# Fitting a minibinder to a rhamnosyltransferase

A surface that mixes grease with charge poses an awkward chemical problem. Its nonpolar side chains need covering, yet any charged group buried along the way needs a partner to replace the water it loses. The site on this Lactobacillales alpha-L-Rha alpha-1,3-L-rhamnosyltransferase has both, with helices rich in leucine, methionine and phenylalanine alongside loops bearing aspartates and basic residues.

Target sequence, possibly one domain of the enzyme: MMISVCMATYNGARFVGAQLKSILDQLGSNDEVIVVDDHSTDETVAVIDQFKDSRIKLIENTTNHGPIYGFMTALNYAKGDYLFLSDQDDVWCPNKVTRVMTAFEKEKAVVVVHDGIVTDQSLSRVDDSWNHFSHRVPSQSMIKTLIKNGYTGAMMAFSRELLPLILPFPKQVPMHDWWIALVAMKHHMKIVVLPDKLMYYRRHAGNVTGSHRKLHEMMAFRFNMLRLFIRA

Starting minibinder, 81 residues: DEEEDEEAFQFFLAVAKHFLGDKIKKAAAKGDKDAKLLLEVLEVYSSGGKKAKKKARKKLKKELSESDDDYFDRYYKYYRQ

Here is the predicted structure of the unmutated complex.
Amino acid sequence: MMISVCMATYNGARFVGAQLKSILDQLGSNDEVIVVDDHSTDETVAVIDQFKDSRIKLIENTTNHGPIYGFMTALNYAKGDYLFLSDQDDVWCPNKVTRVMTAFEKEKAVVVVHDGIVTDQSLSRVDDSWNHFSHRVPSQSMIKTLIKNGYTGAMMAFSRELLPLILPFPKQVPMHDWWIALVAMKHHMKIVVLPDKLMYYRRHAGNVTGSHRKLHEMMAFRFNMLRLFIRA
Amino acid sequence: DEEEDEEAFQFFLAVAKHFLGDKIKKAAAKGDKDAKLLLEVLEVYSSGGKKAKKKARKKLKKELSESDDDYFDRYYKYYRQ
């Protein structure tokens, strides 16, 4: 069985090295990490290149396209039987790959999602549980998932059999992981939710704005997702 | 801006009720907190006055805000400028 890790990067020089190391230390020689760099202007590409690891396959975009396009590009390139999504700024716990692969093999999962430990930028603990901190708990209920998606992409993996159903991501999709979760549910795919905390999720200035969205914006995300889901 | 928010919110509620009304009721009956809140908001907008509608909007906004902000901010500074 082959694993593809699909990572999207943009101006992640501070964190991408630690993330890549935590991934590569858990992969076999035939596994791959597909990194789609979205035209970084910092040292991100240089940090990735310094690994000198033949399992890393770097694709550099010529302009900035955003993370959803980056993940779609990585998934289209991926050759693995199982696909792990990765952000550039976390750290995988050492047992993540083993625990997730056990769910694919023993439980016949098509989608696996797990929990994480919330940290600051220096990996100091902020909350014992991402699901608790974010108020987003993975659920088998389509309506609960439409209201609050609990399937965070950085904590998600799935069987390649899902790719024909989820790709291409729709142009107006609010988030790729939300789309993947809802499409899997629509097609009655087996989704395994692990209570395990298999990743350190970093909160930092690059992923926390302090801004609050207006209610109509939040509802527009739900409307757009519903509209896309009905057509799927 | 407040008027635009109200019109958009009423539209989204009408769509939710039309397509998902039964599913929302079923989830609320099973104890889903978010479905219960959404059902409460739908009822207030069906029969409540202006003050009740404003209170319901604030309650929903508070409940969704922290969850959505971290979720949608993951890529904010690094991908979508």

All structures and binding effects described here were computed, and none were measured. A script chose the swaps, and each candidate was built from and compared with the incumbent, the best design up to that point.

## 1. F12Y and L60Y

Variant F12Y/L60Y behaved as an improved binder in the prediction. In the binder's first helix, Y12 stayed against target M219 and traded F223 for R222. In the third helix, Y60 kept M219 but left L215. Tyrosine may suit this border between nonpolar and charged surface, although neither swap was tested alone. The candidate became the incumbent.

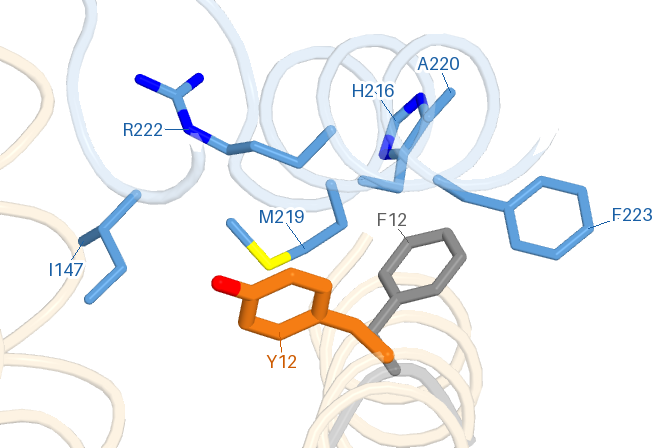
F12Y near target M219, R222 and F223, with the old side chain gray, the new one orange and target residues blue. These views use one predicted model apiece and draw its polar contacts as dashes; the discussion ignores those that don't recur across predictions.

## 2. L20V and D73T

L20V with D73T was likely a far poorer binder than the incumbent. No reliable bound arrangement emerged. Binder L20 had rested against target I143 and L226, while D73, in the fourth helix, had hydrogen-bonded to T209 and paired with R213. Valine shortens the reach and threonine removes the charge, so either could have contributed. Both were dropped.

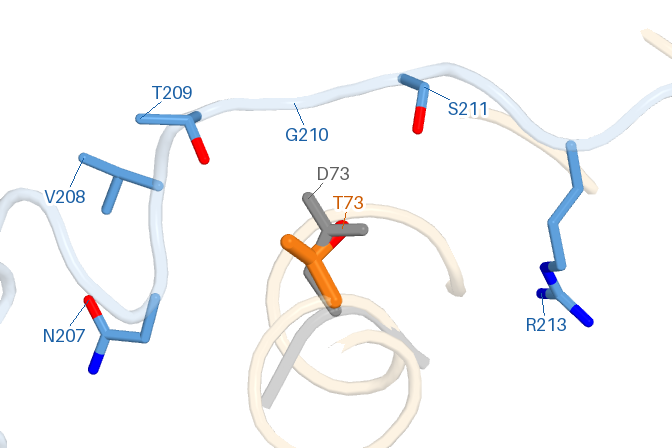
D73T beside target T209, G210, S211 and R213.

## 3. E4S and R74Y

For E4S with R74Y, the model expected binding to fall. Near the binder's N terminus, S4 only grazed target H216, which E4 had leaned on. In the fourth helix, R74 had formed salt bridges with target D87, D89 and D90. Tyrosine hydrogen-bonded to D87 and reached P67 and M175, but a neutral ring cannot balance an acidic cluster. That was a plausible cost, and the incumbent stayed.

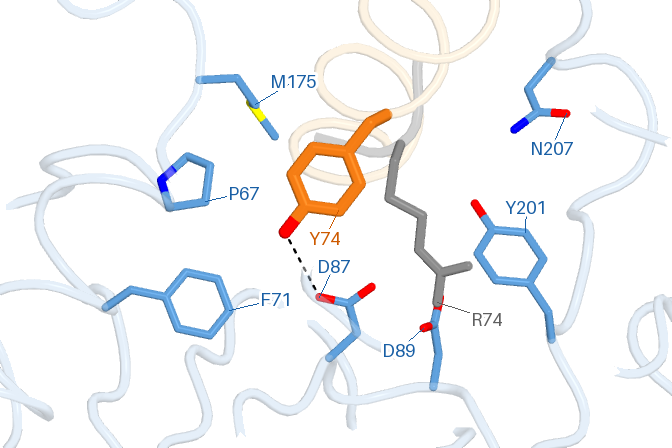
R74Y among target P67, D87, D89, M175 and Y201.

## 4. K61M

With K61M, predicted affinity was greatly diminished versus the incumbent. The binder's third-helix lysine had lain along target K214, L215 and M218. Methionine exchanged K214 for M219, while binder D5 lost its hydrogen bond to the H216 backbone and F9 left L215. The greasier side chain may have shifted how the helices sat, though the contacts hardly explain so large a drop. It was discarded.

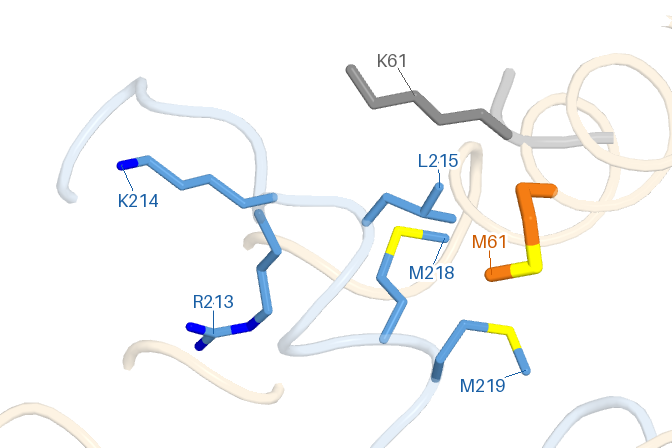
K61M alongside target K214, L215, M218 and M219.

## 5. K77E and Y79F

The model said K77E with Y79F weakened the interface. Binder E77 gained a salt bridge to target R213 in place of the lysine's contact with T209. In the binder's tail, F79 remained against T9, Y10 and P67 but lacked the hydroxyl that had bonded to the T9 backbone. Losing that bond may have outweighed the new charge pair. Neither swap was kept.

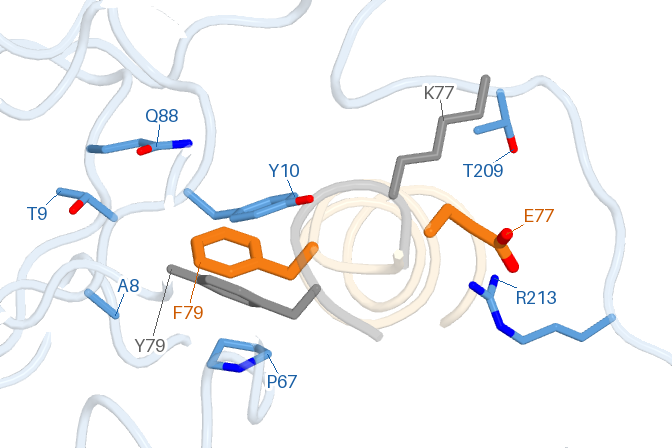
Y79F and K77E with target T9, Y10, P67, T209 and R213.

## 6. F9Y and L20I

The F9Y/L20I variant would presumably bind much more weakly than the incumbent. The model could not place it with confidence. Both positions lie in the binder's first helix, where F9 had covered target L215 and M219, and L20 had met I143 and L226. A hydroxyl on a greasy patch could be costly, as could a beta-branched residue in a helix. The pair was rejected.

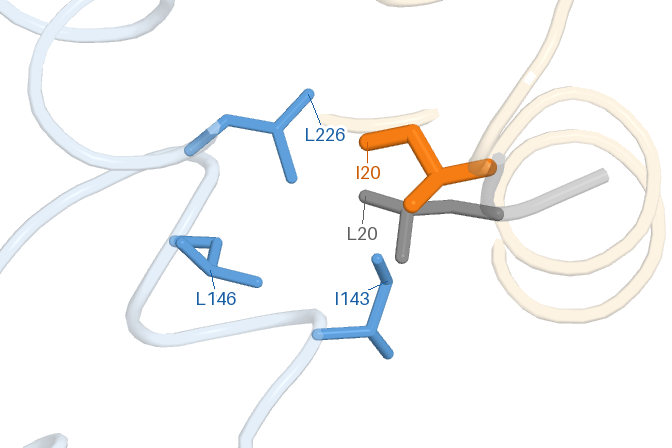
L20I near target I143, L146 and L226.

## 7. K61D and E66P

Variant K61D/E66P behaved as a severely compromised binder in the model. Its position on the target was unresolved. Aspartate lacks the long chain that binder K61 had laid against target K214, L215 and M218. Proline would constrain the binder loop where E66 had touched target H135. Either might have disrupted the fit, and the incumbent stood.

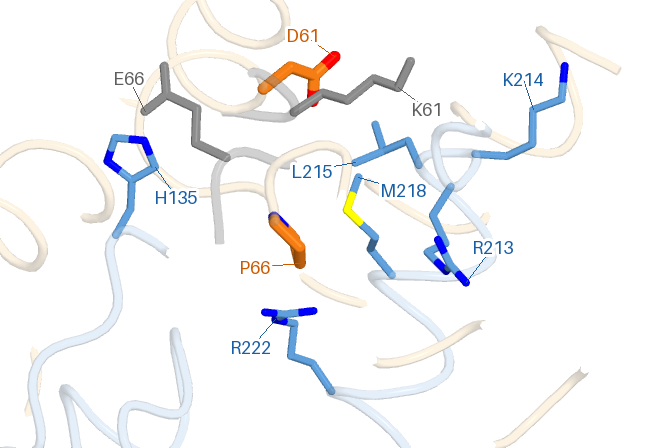
E66P and K61D, laid onto the earlier design's pose, near target H135, K214, L215 and M218.

## 8. E66K

E66K made a likely better binder than the incumbent. This loop residue touched target H135 both before and after the charge reversal, so its own contacts did not explain the gain. Elsewhere, binder D32 formed a salt bridge with target K144, and Y12 moved from R222 toward A220 and F223. The benefit may have been indirect, and K66 was carried forward.

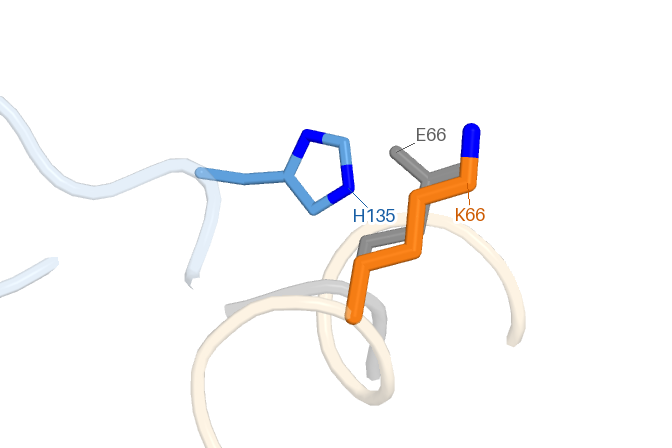
E66K next to target H135.

## 9. L20V and F72Y

For L20V with F72Y, the model expected binding to fall. Binder V20 still reached target I143 but no longer L226. In the fourth helix, Y72 retained M175 and F221 while losing W178 and R213, and neighbouring Y71 lost its hydrogen bond to N149. Thinner packing at both sites offered a reasonable explanation. The incumbent kept L20 and F72.

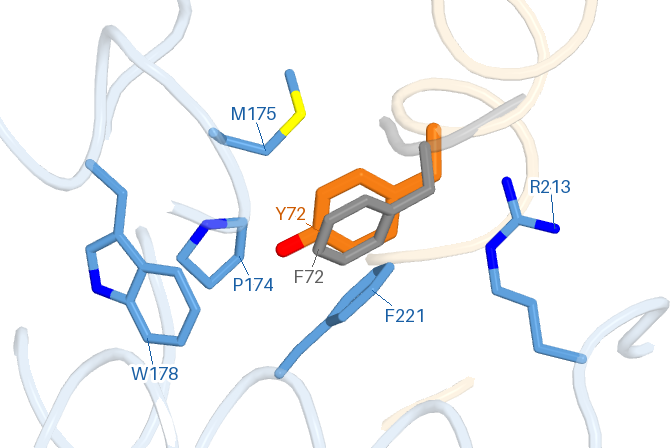
F72Y among target M175, W178, R213 and F221.

## 10. F9E and D32M

With F9E and D32M, predicted affinity fell far below the incumbent's. Binder E9 added a hydrogen bond to the target H216 backbone, but brought a charge against nonpolar L215 and M219. In the loop after the first helix, M32 touched K144 and I147 without the aspartate's salt bridge, and binder D34 also lost its pairing with K144. Misplaced charge and lost ion pairs probably cost more than the new contacts returned. Both swaps were abandoned.

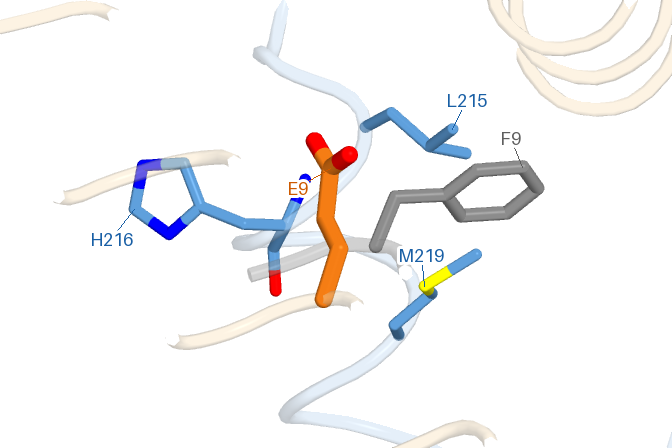
F9E against target L215, H216 and M219.

## 11. F11K and L64M

The model said F11K with L64M strengthened the interface. In the incumbent, first-helix F11 had no consistent target contact, whereas K11 lay against F223, presumably through its hydrocarbon stem. At third-helix position 64, methionine met target K148 in place of leucine's M218 and R222. Flexible side chains may have settled better here, but the credit could not be divided. This candidate took over as incumbent.

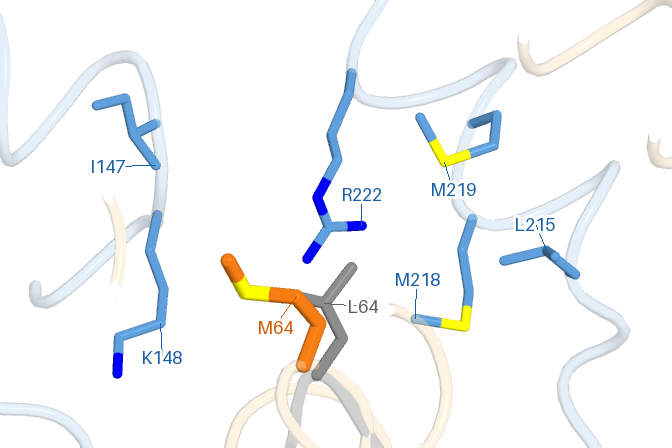
L64M near target I147, K148, M218 and R222.

## 12. K23Q and R74K

The K23Q/R74K variant would presumably bind on par with the incumbent. Binder Q23 touched target I143 just as the lysine had. K74 gave up arginine's hydrogen bonds to target Y201 and the R202 backbone, yet preserved the salt bridges to D87, D89 and D90. Set beside R74Y, this suggested that positive charge was what mattered most at 74. The incumbent was retained.

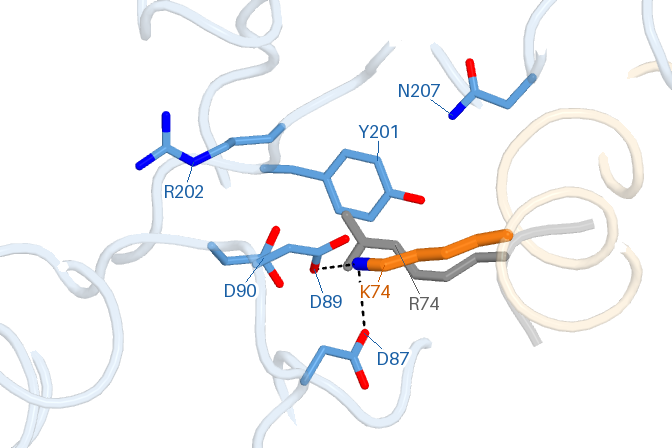
R74K with target D87, D89, D90, Y201 and R202.

## 13. F19Y

Variant F19Y behaved as a binder equivalent to the incumbent in the prediction. Late in the binder's first helix, either ring rested on target I230. The added hydroxyl found no target partner and apparently cost little, so F19 stayed.

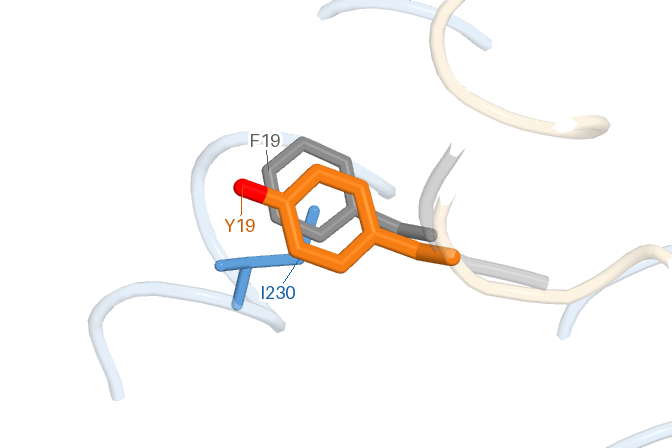
F19Y beside target I230.

## 14. F9M and S67G

F9M with S67G was likely a better binder than the incumbent. Binder M9 covered target L215 and M219 as phenylalanine had, keeping that contact nonpolar. In the loop before the fourth helix, S67 had touched H135, while G67 only brushed S134, H135 and R136. Glycine may have eased the turn, and binder Y60 and M64 picked up L215 and I147, respectively. Both swaps were adopted, with their separate effects unknown.

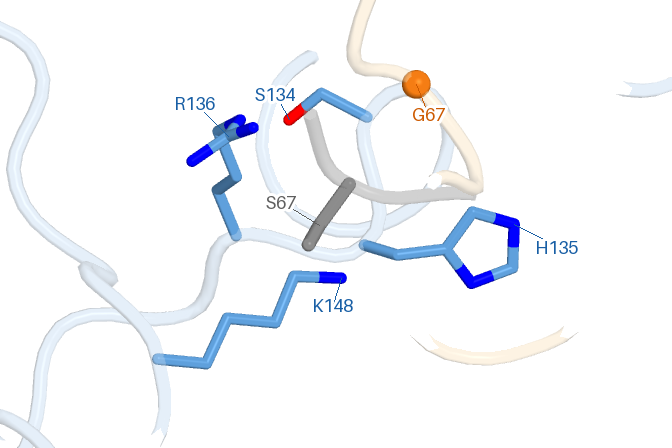
S67G near target S134, H135 and R136.

## 15. Y60P

For Y60P, the model expected binding to fall sharply. It found no dependable complex. Binder Y60 had covered target L215 and M219 and hydrogen-bonded to R222. Proline removes both ring and hydroxyl, and its missing backbone NH probably disturbed the third helix too. Y60 remained.

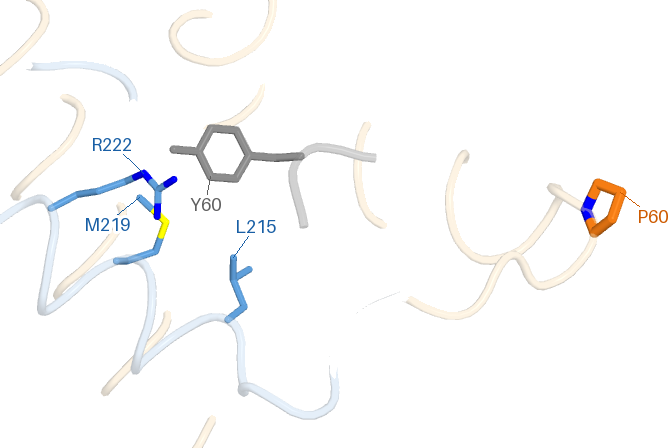
Y60P, laid onto the earlier design's pose, by target L215, M219 and R222.

## 16. Y75F

With Y75F, predicted affinity was retained from the incumbent. In the binder's fourth helix, F75 kept target P67 and M175 but lost the tyrosine's contact and hydrogen bond with D87. The ring seemed to matter more than its hydroxyl. With no clear gain, the swap was not adopted.

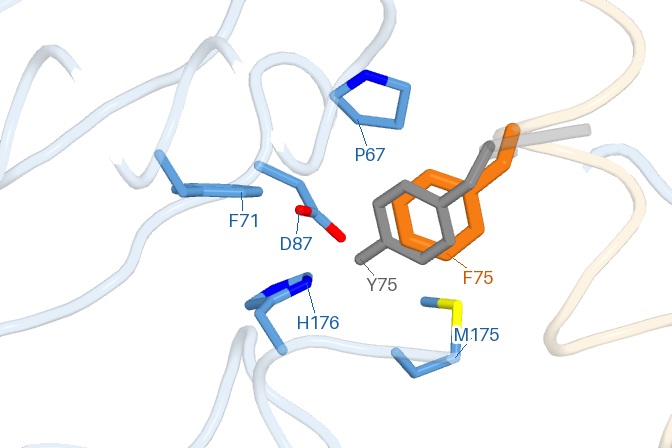
Y75F among target P67, F71, D87 and M175.

## What this target wants

The best design was candidate 14, carrying F9M, F11K, F12Y, L60Y, L64M, E66K and S67G. It was predicted to bind far better than the start, with a confidently modelled interface.

Final sequence: DEEEDEEAMQKYLAVAKHFLGDKIKKAAAKGDKDAKLLLEVLEVYSSGGKKAKKKARKKYKKEMSKGDDDYFDRYYKYYRQ

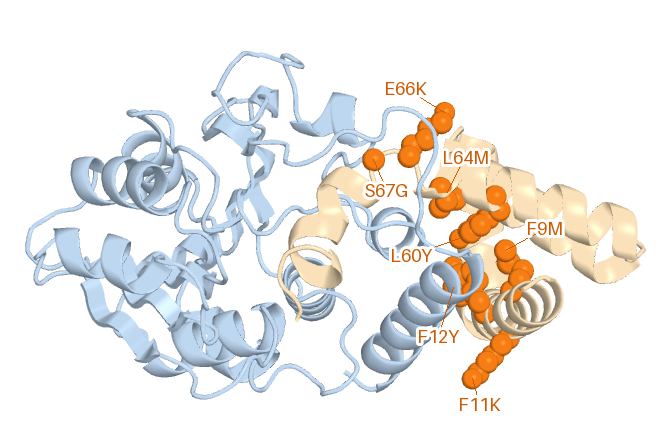
The final complex, with the target pale blue, the binder pale orange and side chains that differ from the start as orange spheres.

The predictions favored nonpolar cover for target L215, M219 and F223, supplied by binder M9, Y12, Y60 and the stem of K11, with Y60 also bonding to R222. Binder L20 bridged target I143 and L226, and every candidate replacing it lost ground, though always alongside another swap. Either phenylalanine or tyrosine served at 19. Lysine was preferred at 61 and 66, and M64 and G67 each arrived in a successful pair.

In and just beyond the fourth helix, the predictions favored a positive charge at binder 74 facing target D87, D89 and D90, and aromatic rings at 72 and 75 against M175. The hydroxyl at 75 appeared optional, whereas Y79's bond to the target T9 backbone looked worth keeping. Binder D68, D70 and Y71 added polar links to target R136, R203 and D177, respectively, but were never varied.

The clearest things to avoid were proline at binder 60 and methionine at 61, each strongly disfavored on its own. Paired swaps also cautioned against a polar or charged residue at 9, proline at 66, and removing the aspartates at 32 and 73.